# Tuning a minibinder against a DUF3168 domain-containing protein

The target, a DUF3168 domain-containing protein from Arcobacteraceae: MAIDKAKAKVKKILSLDLIDAVGIINTQGNYIYLVGTRREDTLNTKYTFAISIMGHSLVGSSESSEQLLEQALKEIYDYEVGTAKDLEVSSKLVEFEELLGYVVTLSLIETTK

The starting design, a 75-residue minibinder: MSEKEKDEIQGLLILLMQQFPGGEFSEKAEKWMKENVVDFSDEEIDELFDDYPEEVREKARKLVRKFREWLKRKS

Co-folded model of the target and the binder:
């Protein structure tokens, strides 16, 4: 399906193991959620995802939320350079229900079917 | 609103889209949304997310509307 293909591409761009977010997330993990889609033209659809990097260890370890964010942002940048595309990436620090982490948004434009 | 406050509200609203897609909210989400965003109009939400794609703005508007609807149901 087109959404599944777009999501699979995000999972290939990032080395993080991403779990589909389908409701309340109260554990450490890295999650992906489809925020929405928009038809760009008759051939192309934009898919906007939110990726949550939540509840990892303190700053300064290889598994900290900050280091995982830095890794993900580098991987997105490398993809953008290699494909000459702009994924409209943004990231924000978040804290909720005793979890601290980051939310990254990005958009892929893919062929509509 | 400061840029720091804007960033914090943006991030948490995007997270809450994932946490509460069905329009039912936890006590902690209720408290935060009442204190920070419950009274935002669609225009204020669009201004809050002016540096994000329309898909994010639309979802944020829907989240706040669902929250208001949920509050009416529980009262």
């Amino acid at each position: 399906m087109a959404i599944d293909k777009a999501k699979a591409k995000v999972k290939k761009i990032l080395s993080l193991d991403l779990i589909d977010a389908v409701g309340i997330i109260n554990t450490q993990g890295n999650y992906i959620y489809l925020v929405g889609t928009r038809r760009e033209d008759t051939l192309n659809t934009k898919y906007t995802f939110a990726i949550s990097i939540m509840g990892h260890s303190l700053v300064g370890s290889s598994e900290s939320s900050e280091q995982l964010l830095e890794q993900a942002l580098k991987e997105i940048y490398d993809y953008e350079v290699g494909t000459a595309k702009d994924l409209e990436v943004s990231s924000k620090l978040v804290e909720f229900e005793e979890l601290l982490g980051y939310v990254v948004t990005l958009s892929l434009i893919e062929t509509t079917k | 609103m400061s840029e720091k406050e804007k960033d914090e509200i943006q991030g948490l609203l995007i997270l809450l889209m994932q946490q509460f897609p069905g329009g039912e909210f936890s006590e902690k989400a209720e408290k935060w949304m009442k204190e920070n965003v419950v009274d935002f109009s669609d225009e204020e939400i669009d201004e809050l997310f002016d540096d994000y794609p329309e898909e994010v703005r639309e979802k944020a508007r829907k989240l706040v509307r669902k929250f208001r609807e949920w509050l009416k149901r529980k009262s």

The site consists mostly of the target's β-strands and their adjoining loops. The binder's helix 1 lies across target Met54, Val94, Phe96 and Val103, reaching Lys92 near one end and Tyr33 and Ser52 near the other. The following loop and helix 2 meet target Glu97, while helix 4 brings glutamates up to target Arg38 and Lys46.

All structures and binding outcomes here are predictions, with no measured affinities behind them. Each round tests a mutation in the parent sequence, meaning the best design so far.

## Round 1: L16N

L16N is predicted to impair binding and is dropped. Leu16, on helix 1, rests against target Phe96, whereas asparagine finds no lasting partner. Binder Lys28 also comes off Phe96, which suggests that the leucine helps organize the packing around this ring.

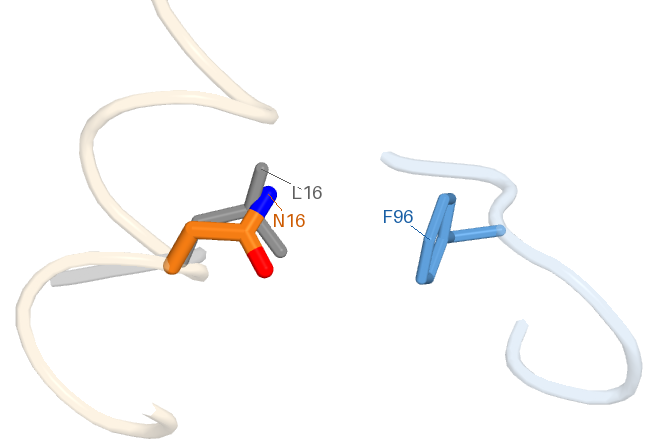
L16N beside target Phe96, with the old side chain gray, the new one orange and the target's residues blue. Each close-up shows one of several predicted models, with close polar atoms joined by dashes; only those that persist from model to model count as bonds in the text.

## Round 2: E54Q

E54Q leaves predicted binding about the same, so the parent sequence stands. Glu54, on helix 4, forms a salt bridge with target Arg38. Glutamine still lies against that arginine and hydrogen-bonds to it, so the charge appears dispensable.

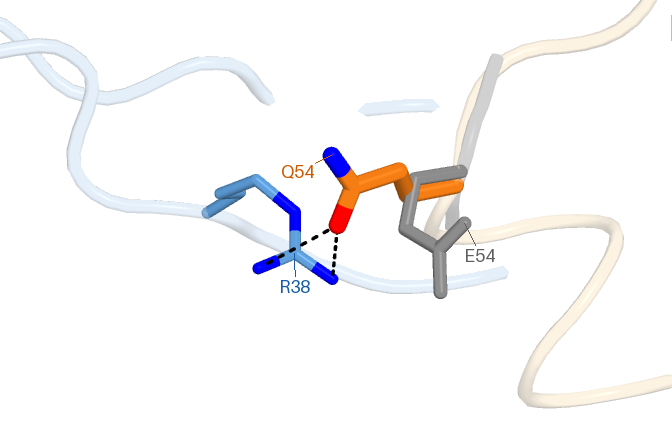
E54Q next to target Arg38.

## Round 3: K28R

With K28R, expected binding is essentially unchanged, and lysine stays. Both side chains reach from helix 2 to target Phe96 and Glu97. Arginine adds a salt bridge to target Glu98, but binder Gln19 loses its packing against target Ile25, and the two effects may cancel.

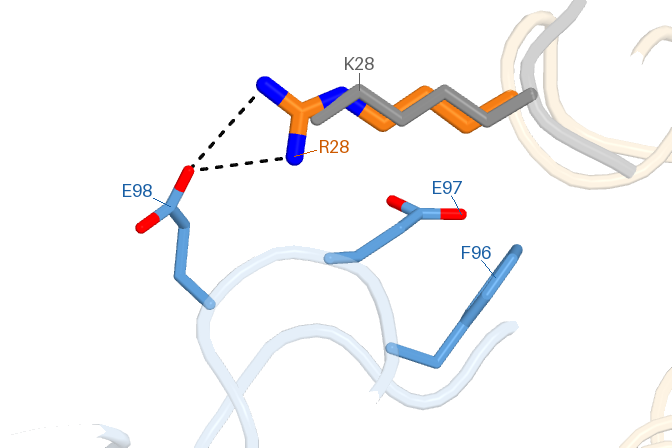
K28R with target Phe96, Glu97 and Glu98.

## Round 4: Q19N

Q19N makes no clear difference to predicted binding and is not adopted. Gln19, at the end of helix 1, touches target Ile24 and Ile25 and hydrogen-bonds to the Ile25 backbone. The shorter asparagine keeps only Ile24, implying that the Ile25 interactions contribute little.

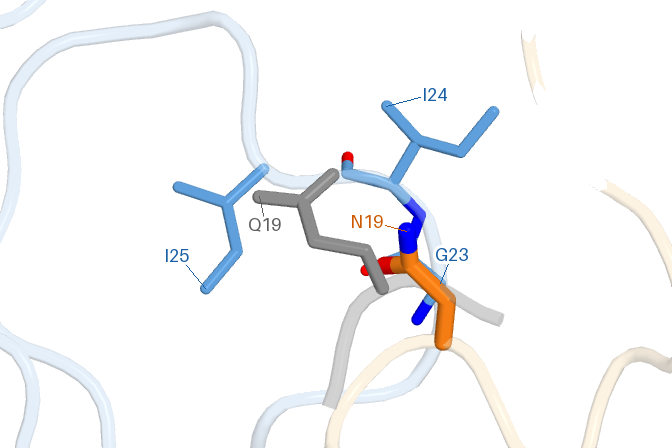
Q19N alongside target Gly23, Ile24 and Ile25.

## Round 5: S26H

The S26H variant is expected to be a much weaker binder and is discarded. Ser26, in the loop after helix 1, hydrogen-bonds to target Glu97. With histidine, the binder cannot be placed reliably on the target. The ring may be too bulky, though there are no dependable contacts to confirm that.

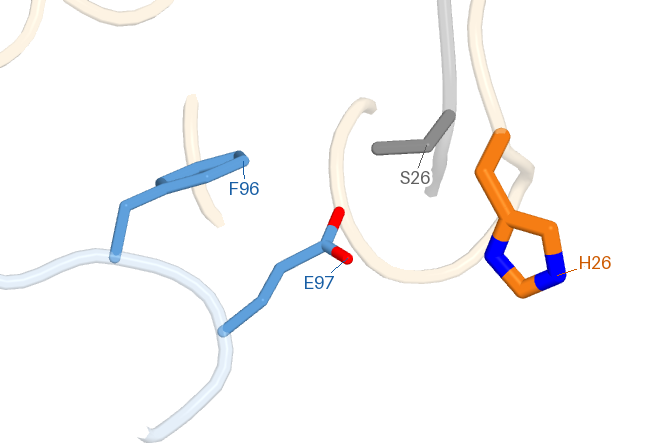
S26H laid onto the parent sequence's pose, near target Phe96 and Glu97.

## Round 6: L12F

L12F is predicted to impair binding severely, so leucine remains. Leu12, on helix 1, sits against target Phe96, and phenylalanine touches both Phe96 and Glu95. Elsewhere, binder Leu15 leaves target Met54, binder Ser26 loses its hydrogen bond to Glu97, and binder Lys28 leaves Phe96. The larger ring probably disturbs the surrounding fit.

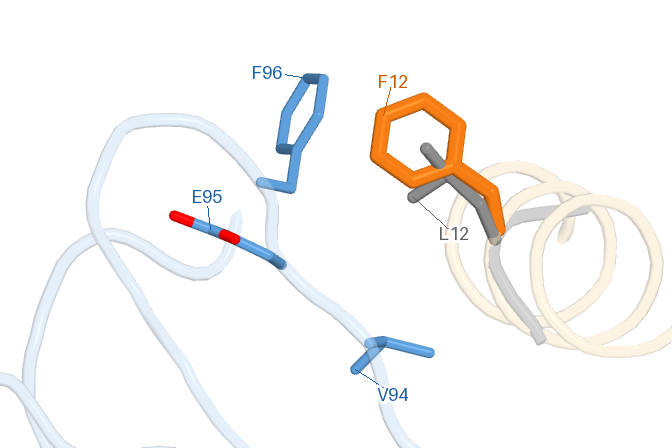
L12F with target Val94, Glu95 and Phe96.

## Round 7: P53K

P53K is expected to give a far weaker binder and is set aside. Pro53, in the loop before helix 4, only grazes target Lys46, Glu88 and Ser107. Lysine makes a salt bridge with Glu88, but binder Tyr52 switches its hydrogen bond from target Lys92 to Ser90, and binder Glu54 and Glu55 lose interactions. Accommodating the long, charged side chain may cost more than the bridge returns.

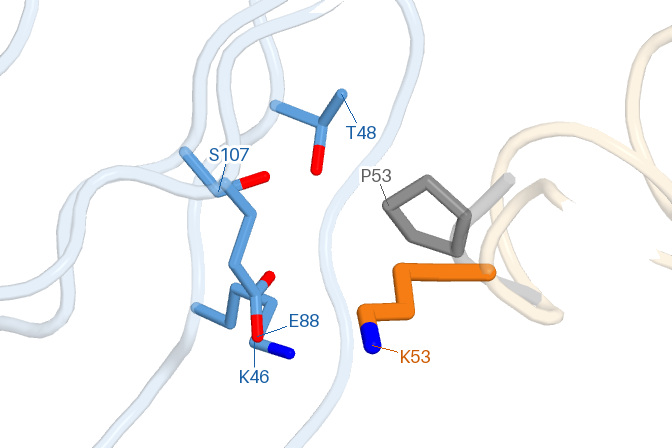
P53K among target Lys46, Thr48, Glu88 and Ser107.

## Round 8: D51E

Predicted binding holds level with D51E, and the parent sequence is retained. The binder's loop residue Asp51 scarcely reaches target Ser90 and Lys92, while the longer glutamate forms a salt bridge with Lys92. That gain may be offset as binder Glu54 loses its bridge to target Arg38 and binder Leu15 leaves target Val94.

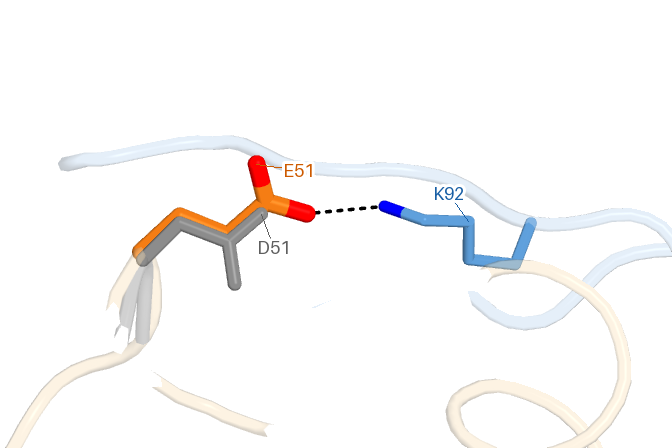
D51E beside target Lys92.

## Round 9: L16I

L16I is predicted to impair binding greatly and is rejected. Isoleucine fails to hold the contact that leucine makes with target Phe96, and binder Lys28 again leaves the ring. Since both side chains are hydrophobic and equal in size, shape is the likely issue: isoleucine branches closer to the backbone.

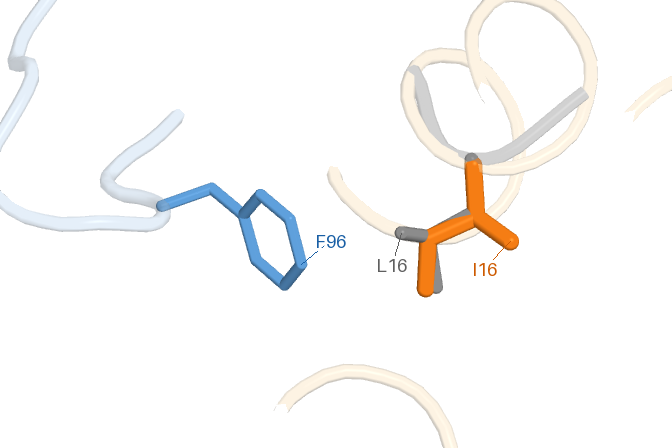
L16I next to target Phe96.

## Round 10: L12K

A weaker binder is expected from L12K, which is not kept. Lysine lies against target Val94 in place of Phe96. Binder Lys28 also loses Phe96, while gaining a salt bridge to target Glu98. That ion pair seems a poor exchange for nonpolar cover over the ring.

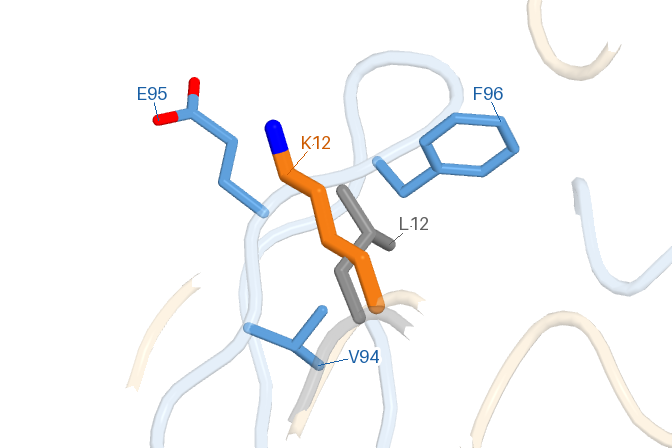
L12K near target Val94, Glu95 and Phe96.

## Round 11: V56I

V56I is predicted to improve binding and enters the parent sequence. Val56, on helix 4, only brushes target Val35 and Thr48. With one more carbon, isoleucine settles against both and reaches target Thr105, plausibly filling a gap over the strands. Binder Glu55 also gains a hydrogen bond to Thr48. The improvement comes even though binder Glu54 and Glu58 lose their salt bridges to target Arg38.

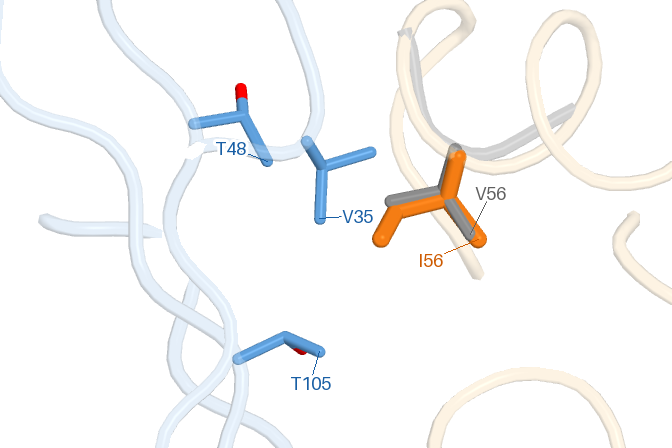
V56I with target Val35, Thr48 and Thr105.

## Round 12: G11Y

Added to the new parent sequence, G11Y is predicted to impair binding drastically and is dropped. Gly11, on helix 1, makes only glancing contact with target Lys92, Val94 and Val103. The tyrosine variant has no trustworthy bound arrangement, perhaps because the helix runs too close to the strands to admit a ring.

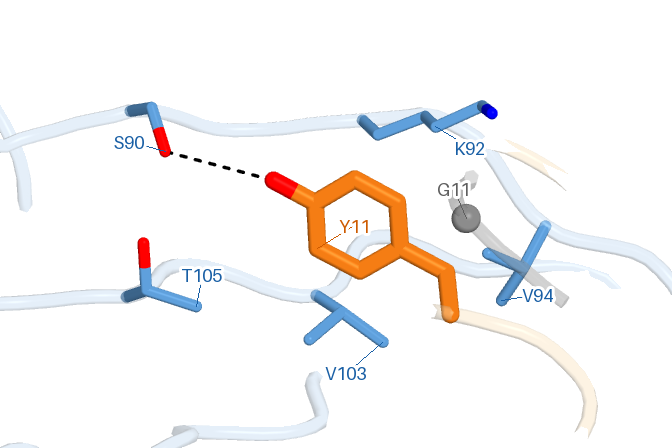
G11Y amid target Ser90, Lys92, Val94, Val103 and Thr105.

## Round 13: G11S

The G11S variant is also expected to be a much weaker binder, so glycine stays. Even this small side chain near target Lys92 and Val94 leaves the binder's placement uncertain. Taken with tyrosine, it suggests that glycine's sparse contacts reflect a close approach with no room to spare.

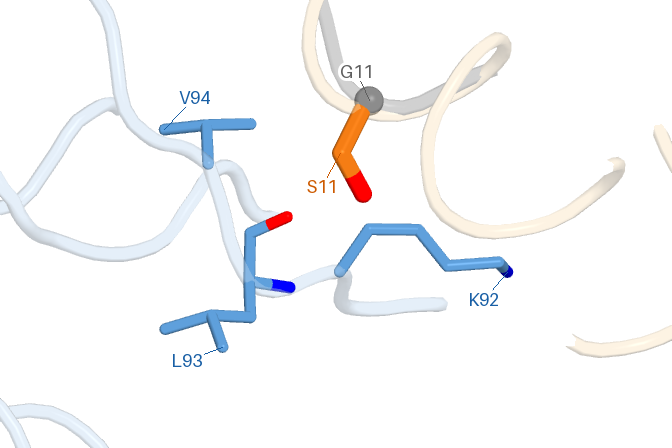
G11S superimposed on the parent sequence's pose, by target Lys92, Leu93 and Val94.

## Round 14: L16I

L16I, now in the presence of Ile56, is again predicted to impair binding and is left out. Position 16 once more loses its hold on target Phe96. New contacts elsewhere, including binder Leu15 against that ring, apparently do not compensate.

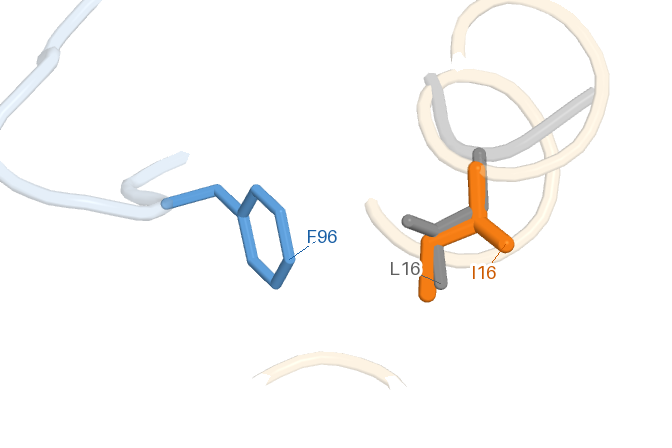
L16I and target Phe96 in close-up.

## Round 15: Q18M

Q18M is expected to yield a stronger binder and joins V56I in the parent sequence. Gln18, on helix 1, touches target Tyr33 and Ala50 and hydrogen-bonds to Ser52. Methionine gives up that bond but nestles against target Tyr31, Tyr33, Ala50, Ile51 and Ser52. Its flexible, nonpolar chain probably suits this partly aromatic patch better than an amide, which is costly to remove from water.

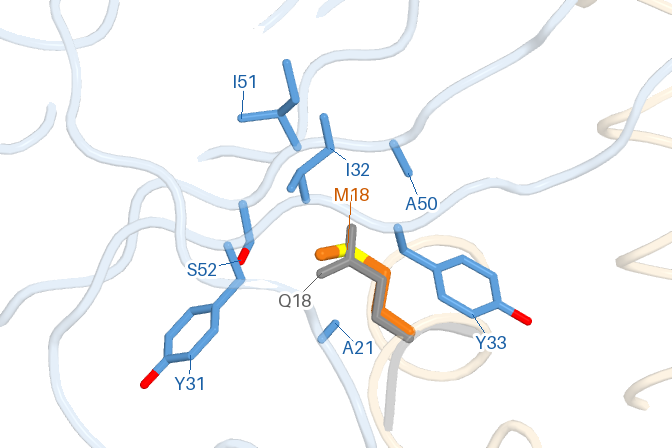
Q18M among target residues including Tyr31, Tyr33, Ala50, Ile51 and Ser52.

## Round 16: L12F

In the updated parent sequence, L12F is predicted to impair binding, and leucine is retained. Phenylalanine keeps this position's contact with target Phe96, but binder Leu16 loses its own. As in round 6, the extra bulk seems to come at a neighbor's expense.

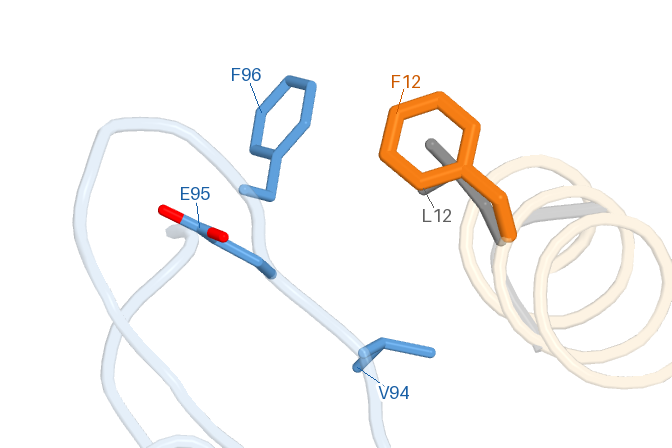
L12F beside target Val94, Glu95 and Phe96.

## Round 17: P53N

P53N has little effect on predicted binding and is not carried forward. Where proline hardly meets the target, asparagine hydrogen-bonds to target Thr48 and Ser107, perhaps merely replacing bonds to water. Proline thus appears replaceable, and the loss in round 7 more likely reflects lysine's length or charge, although the parent sequence has changed since.

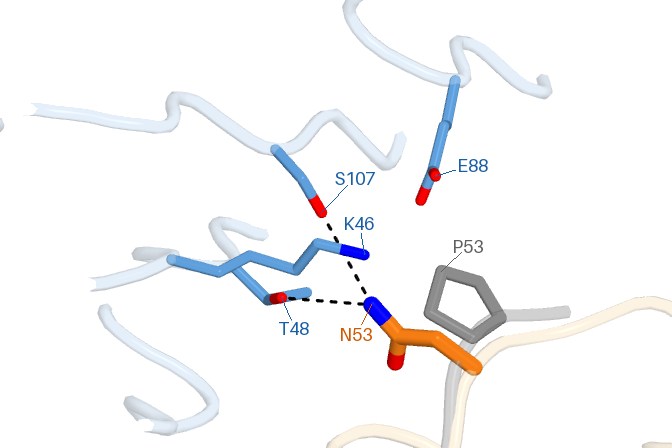
P53N with target Lys46, Thr48, Glu88 and Ser107.

## The final design and what the target wants

The best design is Q18M+V56I, which is expected to be a stronger binder than the start and has a confidently modelled interface.

Its sequence: MSEKEKDEIQGLLILLMMQFPGGEFSEKAEKWMKENVVDFSDEEIDELFDDYPEEIREKARKLVRKFREWLKRKS

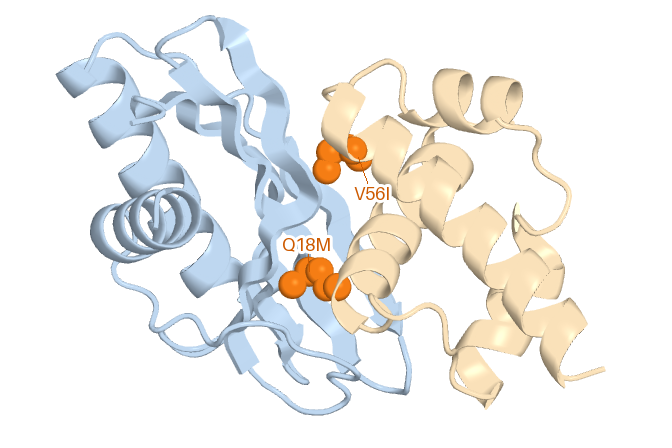
The final complex, with the target pale blue, the binder pale orange and the Q18M+V56I side chains as orange spheres.

The predictions favor closely fitted nonpolar side chains over the target's strands: methionine at binder position 18 against target Tyr31, Tyr33 and Ala50 to Ser52, and isoleucine at 56 against target Val35, Thr48 and Thr105. Around target Phe96, they favor leucine at binder positions 12 and 16. They also favor keeping binder Gly11 and Ser26, the latter hydrogen-bonded to target Glu97.

Binder Ile14 and Leu15 add hydrophobic packing, Tyr52 and Lys59 hydrogen-bond to target Lys92 and Tyr33 respectively, and binder Glu55 pairs with target Arg38 and Lys46. These positions are never mutated, so their preferences remain untested.

On the binder, the predictions argue against a side chain at 11, phenylalanine or lysine at 12, isoleucine or asparagine at 16, histidine at 26 and lysine at 53. They tolerate conservative swaps at 19, 28, 51 and 54, and asparagine at 53. No mutation whose new side chain adds a salt bridge or hydrogen bond improves predicted binding. The gains come with fuller nonpolar packing that leaves target Phe96 covered.